Q: How does a nanobody grip a site where greasy and aromatic side chains sit among charges of both signs? The target is a DUF3846 domain-containing protein from Actinomycetes, possibly a single domain of it.

Target sequence: MGVQAVKIDTEGVATVVDLGENTLKGFYEHIGCQWVDVVRLDPAKGFDMWIDDEGAVLAEPVLNVVATGIARQHGFDWQPYFGTVVFAASNDEGDTIDLPEEDRERLLAISKRWQEAPAR

Starting nanobody: QVQLVESGGGLVQAGGSLRLSCAASGSISGINDAGWYRQAPGKQRELVATILSDGDTNYADSVKGRFTISRDNAKNTVYLQMNSLKPEDTAVYYCRHQQLERLEVVSYWGQGTQVTVSS

Backbone model:
């Protein structure tokens, strides 16, 4: 049984995903990239955002408005984020573990509100 | 700390072949993914090929079928076999390694090796 996380694509759609037992490979697959990076949004809680390491430098970078907004809420307000991202939890040893239900529900709700926005 | 040393570049006629090597030295831990980039004069650096620690590979469309990336883990070396070279393959080729351990992502780059393909 794999590790549960939440993917948010560049259209703002959040999906609960299973990273599998090899979580790094799960990140590559769900993000759709060759190189990953991790943004430690809340290190004390172990709440992380995994991204395409080269998302901003691709020939056709696609801004991820929802992910960028979530990062800003956690104090990461100096850069935009591009491409599909995956939110995941980690333990004190740096292992990726199941994203708590509360966090999964919050991310899904953020996506739903974004999808229902009038200017969409 | 990891140091990367590239070799195997040079001048070759169109249709020829070259094999690039990227030898990594130093302490290697965690997952060690590798790849090759190239940058031609006046152009942005572009990804050419990648190879993950488990052997999975990926290629830019412009080199598929002509280039092959491989690795020799015993030597900590990554290779790029370049066949059927074209003048548009002329560039400085850079090796990249990425290590991930305990949520720490570190990338290392080589200094580059020139590949020149004459018509």
């Amino acid at each position: 049984m794999g590790v549960q996380a939440v993917k948010i694509d560049t259209e703002g759609v959040a999906t609960v995903v299973d990273l599998g037992e090899n979580t790094l490979k799960g990140f590559y697959e769900h993000i759709g990239c060759q190189w990953v990076d991790v943004v430690r949004l809340d290190p004390a809680k172990g709440f992380d955002m995994w991204i395409d390491d080269e998302g901003a430098v691709l020939a056709e970078p696609v801004l991820n408005v929802v992910a960028t907004g979530i990062a800003r809420q956690h104090g990461f307000d100096w850069q935009p984020y591009f491409g599909t991202v995956v939110f995941a939890a980690s333990n004190d040893e740096g292992d990726t573990i199941d994203l708590p239900e509360e966090d999964r529900e919050r991310l899904l709700a953020i996506s739903k509100r974004w999808q229902e926005a009038p200017a969409r | 700390q990891v140091q990367l040393v590239e070799s195997g570049g040079g001048l070759v006629q169109a249709g020829g072949s070259l094999r690039l090597s990227c030898a990594a030295s130093g302490s290697i831990s965690g997952i060690n993914d590798a790849g090759w980039y190239r940058q031609a004069p006046g152009k942005q650096r572009e990804l050419v090929a990648t190879i993950l620690s488990d052997g999975d590979t990926n290629y830019a469309d412009s080199v598929k079928g002509r280039f092959t990336i491989s690795r020799d883990n015993a030597k900590n070396t990554v290779y790029l076999q370049m066949n059927s070279l074209k003048p548009e393959d002329t560039a400085v080729y850079y090796c990249r390694h990425q290590q991930l351990e305990r949520l720490e992502v570190v990338s290392y780059w080589g200094q580059g090796t020139q590949v020149t393909v004459s018509s």

A: It has to cover the nonpolar surface while leaving polar groups with partners or water. Here that means target residues such as helical L24, K25 and Y28, strand residues V36 to V38, and loop residues W35, D53 and E54. Every structure and binding effect described here is computed rather than measured. Numbering runs sequentially along each chain, without an antibody scheme.

Q: Suppose the binder takes D to L at position 33 and L to Y at position 100. Is that an upgrade?

A: No, it is a large predicted downgrade. In the starting binder, D33 of CDR1 hydrogen-bonds to target Y28, and L100 of CDR3 rests against target L24 and W50. The mutant has no reliable modelled placement, and neither change can be blamed alone. The start remains the incumbent, meaning the best design so far.

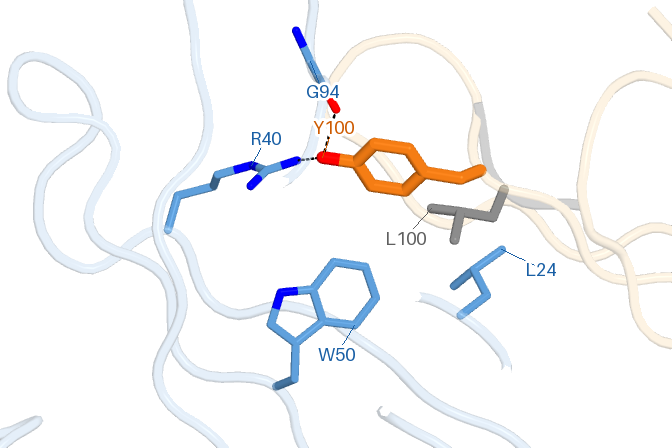
L to Y at binder position 100 near target L24, R40, W50 and G94, with the old side chain gray, the new one orange and target residues blue. In every panel, a dashed line is a polar contact in that particular model; the text counts only contacts that most of the models share.

Q: Are L to W at position 52 and V to I at position 105 worth making?

A: Probably not, as predicted binding falls steeply. Binder L52 in CDR2 lies against target Y28, while V105 in CDR3 only grazes target V36, D37 and V38. Tryptophan may be too bulky, but without a trustworthy structure that is a guess.

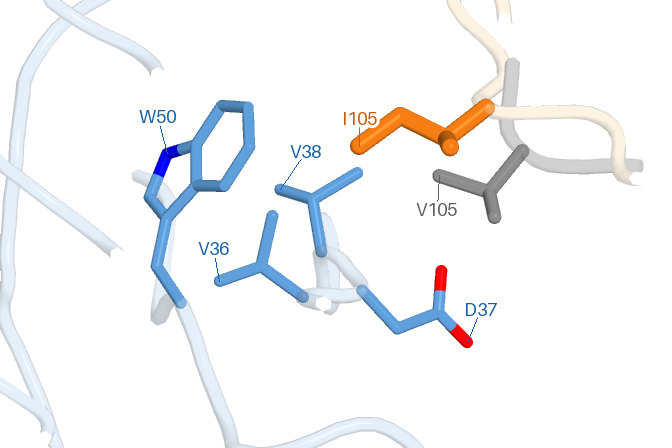
V to I at binder position 105, beside target V36, D37, V38 and W50.

Q: Does L to N at position 100 make a better binder than the incumbent?

A: No, it is predicted to be poorer. Leucine offers target L24 and W50 a nonpolar surface, which the similarly sized but polar asparagine presumably cannot replace. The mutant's own contacts are uncertain.

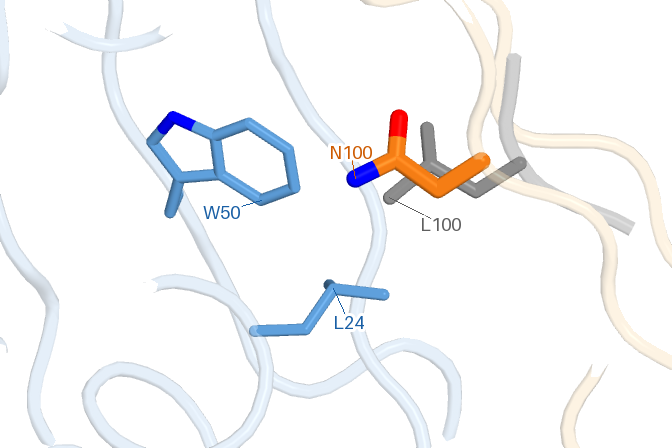
L to N at binder position 100, beside target L24 and W50.

Q: With L to F at position 52 and R to H at position 102, would the binder hold on more firmly?

A: No, much less firmly in the predictions. The changes replace the leucine against target Y28 and a CDR3 arginine that skims target D92, E93 and G94. No dependable pose emerges. Both aromatic replacements at 52 fare badly, though each comes with a second change.

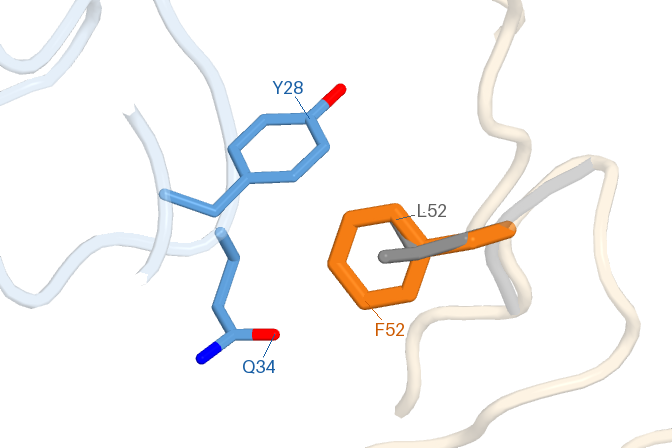
L to F at binder position 52, overlaid on the incumbent's pose, with target Y28 and Q34.

Q: Say what D to E at position 56 and R to Y at position 102 do to the interaction.

A: They are predicted to loosen it greatly, leaving the placement unresolved. Binder D56 in CDR2 forms a salt bridge with target K25. Glutamate keeps the charge but lengthens its reach, while tyrosine removes a positive charge near acidic target D92 and E93. Either could matter.

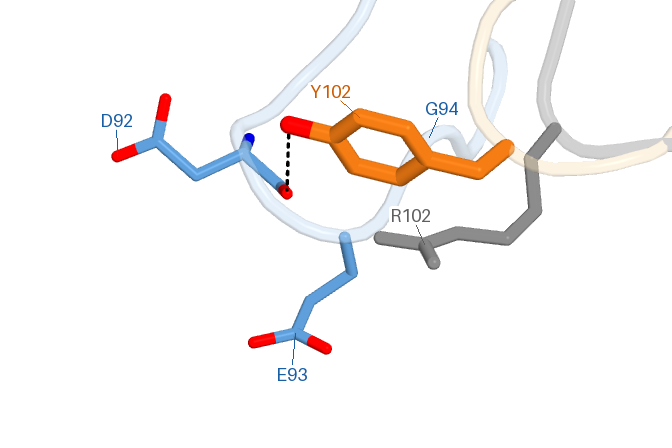
R to Y at binder position 102, beside target D92, E93 and G94.

Q: Would D to I at position 54 with D to Y at position 56 be an upgrade?

A: No, a severe downgrade is expected. Both CDR2 aspartates make salt bridges to target K25, and neither replacement is charged. Losing that pairing is a plausible cause, although the mutant's contacts cannot be assigned.

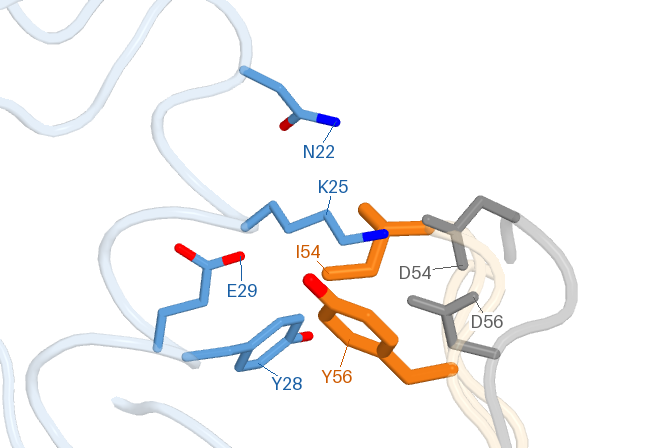
D to I at binder position 54 and D to Y at 56, overlaid on the incumbent's pose, with target N22, K25, Y28 and E29.

Q: How about V to I at position 105 and S to N at position 107? Worth it?

A: Probably, yes. A gain in binding is predicted, and this mutant becomes the incumbent. Isoleucine, one carbon larger, settles against target V36, D37 and V38, which valine only brushes. Also in CDR3, N107 just reaches target D53, whereas serine has no steady partner. Binder N58 loses its packing against target Q34. Fuller coverage of the strand may explain the gain, though neither change is isolated. It also casts suspicion on tryptophan 52 in the earlier mutant containing I105.

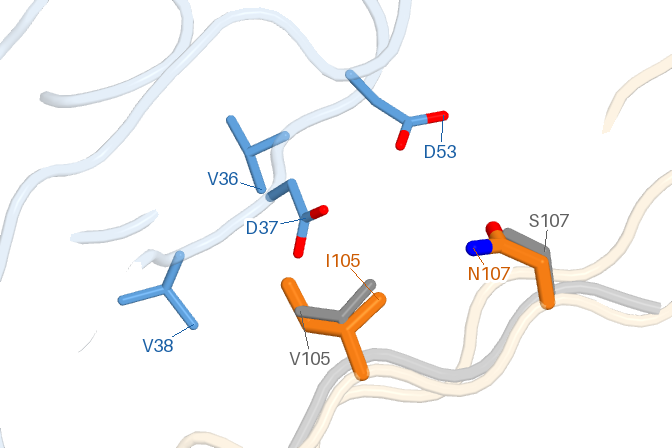
V to I at binder position 105 and S to N at 107, with target V36, D37, V38 and D53.

Q: Is the mutant with G to L at position 35 and D to Q at position 56 a better binder than this incumbent?

A: No, it is computed to be far poorer, with no convincing pose. Binder G35 in CDR1 lightly touches target W35, so leucine may crowd that ring. Glutamine also removes a charge paired with target K25.

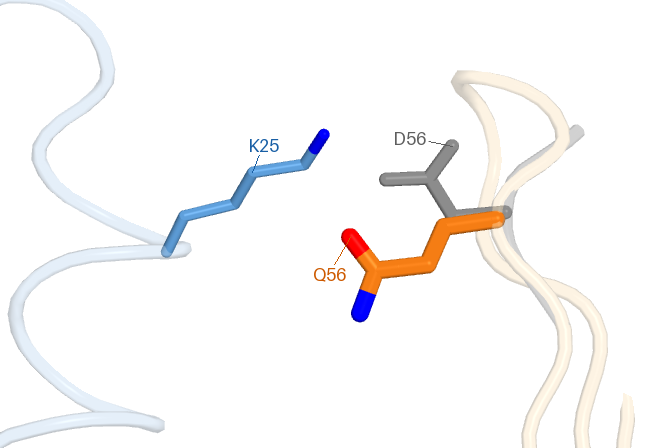
D to Q at binder position 56, overlaid on the incumbent's pose, with target K25.

Q: Would G to M at position 35 alone give a firmer hold?

A: No, the predicted hold is much weaker. This time the loss belongs to position 35. The new contacts are unclear, but both methionine and leucine fit the inference that target W35 needs the room glycine leaves.

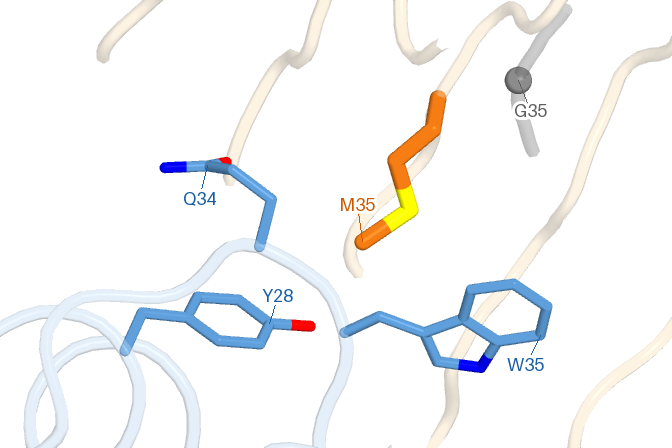
G to M at binder position 35, beside target Y28, Q34 and W35.

Q: What does I to Q at position 105 do to the interaction?

A: It sharply loosens the modelled interaction. Isoleucine lies along target V36, D37 and V38, whereas the glutamine mutant cannot be placed reliably. A flexible polar amide is probably a poor match for those valines.

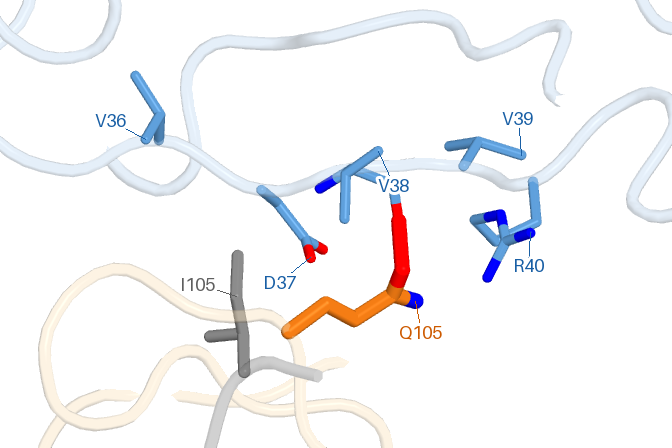
I to Q at binder position 105, beside target V36 through R40.

Q: Suppose we swap in R to L at position 96 and I to F at position 105. An upgrade?

A: No, a major predicted downgrade. Binder R96 in CDR3 leans on target W35 and forms salt bridges with target D53 and E54. Leucine cannot supply that charge, and phenylalanine may be oversized for the strand. The pose is uncertain, and the two effects cannot be separated.

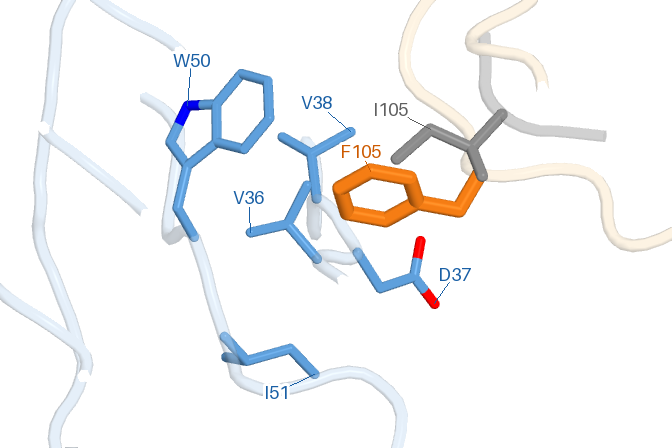
I to F at binder position 105, overlaid on the incumbent's pose, with target V36, D37, V38, W50 and I51.

Q: Is D to Q at position 33 worthwhile?

A: Probably, since predicted binding improves, and the change joins the incumbent. Aspartate's hydrogen bond to target Y28 gives way to one with the target Q34 backbone, plus packing against W35. The longer, neutral side chain seems to suit this loop. Elsewhere, binder N32 replaces I31 against target L24, binder N58 regains target Q34, and binder R102 hydrogen-bonds to the target D92 backbone.

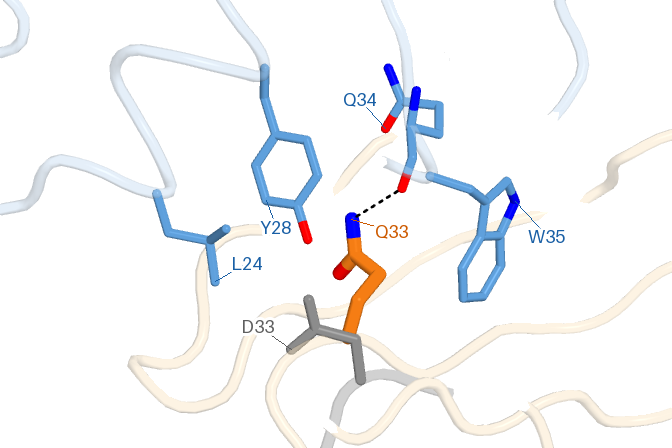
D to Q at binder position 33, with target L24, Y28, Q34 and W35.

Q: Do G to L at position 35 and L to W at position 103 make a better binder?

A: No, a far poorer one is predicted, with no clear placement. Binder L103 in CDR3 nestles against target R40, W50, S90 and G94, where tryptophan might not fit. However, losing the glycine beside target W35 could explain the result by itself.

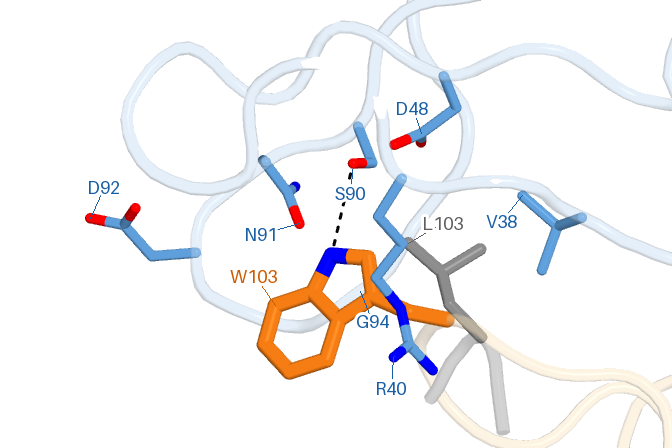
L to W at binder position 103, with target residues including R40, D48, S90 and G94.

Q: Given only L to I at position 103, would the binder hold more firmly?

A: No, it is expected to hold less firmly. Isoleucine keeps target R40 and S90, adds D48 and hydrogen-bonds through its backbone to R40, but leaves W50 and G94. Other contacts shift too: binder I105, for example, trades target D37 for W50. Branching closer to the backbone apparently fits less well, despite the added hydrogen bond.

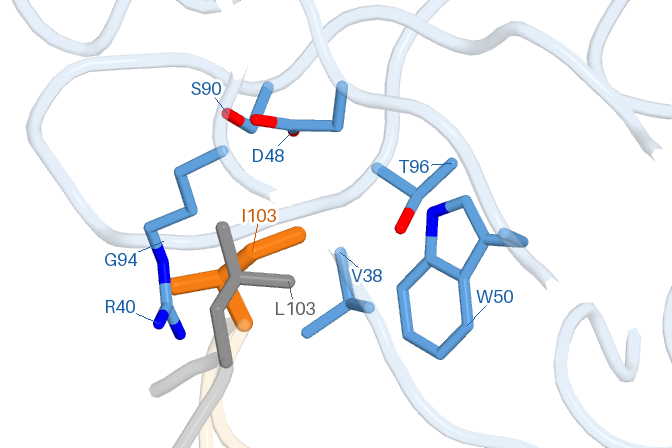
L to I at binder position 103, with target residues including R40, D48, W50, S90 and G94.

Q: Say what L to F at position 100 and V to T at position 106 do.

A: They tighten the predicted interaction, and both enter the incumbent. Binder L100, by now resting only on target W50, gives way to a ring against target L24 and V36. Position 106 in CDR3 has no lasting contact either way, so phenylalanine is the likelier contributor, though that is unproven. Binder Q44 also meets target A59, while several contacts lapse, including binder L52 with target Y28.

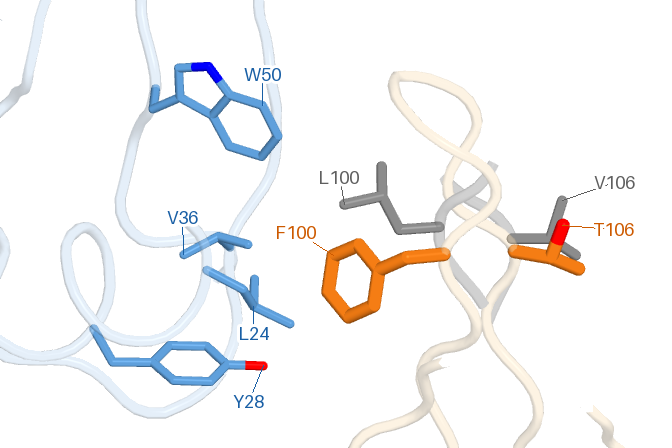
L to F at binder position 100 and V to T at 106, with target L24, Y28, V36 and W50.

Q: Would T to I at position 50 with I to T at position 105 be an upgrade?

A: No, the computed downgrade is large. In CDR2, isoleucine 50 still lies against target Q34 and W35 but loses threonine's hydrogen bond to Q34. Threonine 105 keeps contact with target D37 and adds a hydrogen bond to it. Binder framework residues Y37 and L47 lose packing against target E54 and W35, respectively. Contacts also appear elsewhere, so these exchanges do not fully explain the drop.

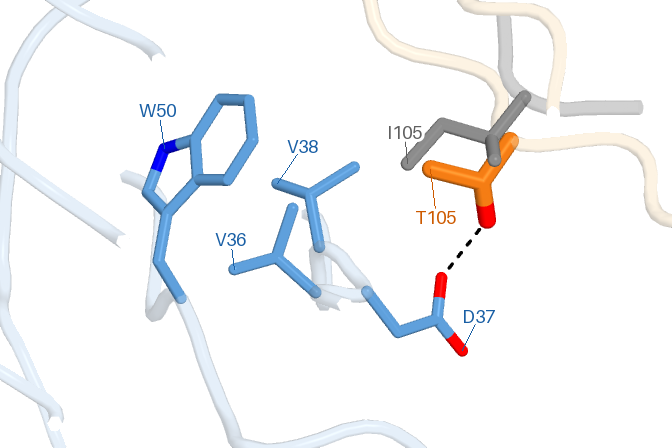
I to T at binder position 105, beside target V36, D37, V38 and W50.

Q: Which design is best overall?

A: The incumbent, with D to Q at position 33, L to F at 100, V to I at 105, V to T at 106 and S to N at 107. It is predicted to bind far better than the start, and its interface is modelled with confidence.

Final nanobody: QVQLVESGGGLVQAGGSLRLSCAASGSISGINQAGWYRQAPGKQRELVATILSDGDTNYADSVKGRFTISRDNAKNTVYLQMNSLKPEDTAVYYCRHQQFERLEITNYWGQGTQVTVSS

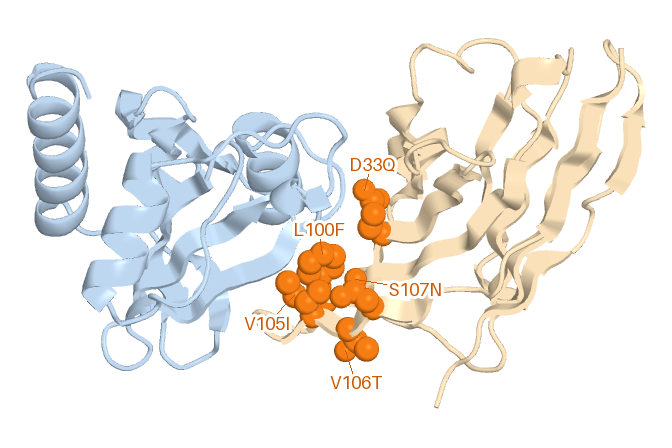
The final complex, with the target pale blue, the binder pale orange and side chains that differ from the start as orange spheres.

Q: What does this target want from a binder?

A: The predictions favor surrounding target Q34 and W35 with binder Q33, Y37, L47, T50, R96 and Q98, which combine packing with hydrogen bonds, while glycine stays at 35. They favor keeping complementary charges too: binder D54 and D56 for target K25, R96 for target D53 and E54, and R102 for target D95, although the evidence there comes from paired changes.

In CDR3, they favor nonpolar side chains of particular shapes: phenylalanine at 100 against target L24 and V36, leucine at 103 against target R40 and W50, and isoleucine at 105 along the strand. The clearest things to avoid are bulk at 35, polar amides at 100 or 105, and isoleucine at 103.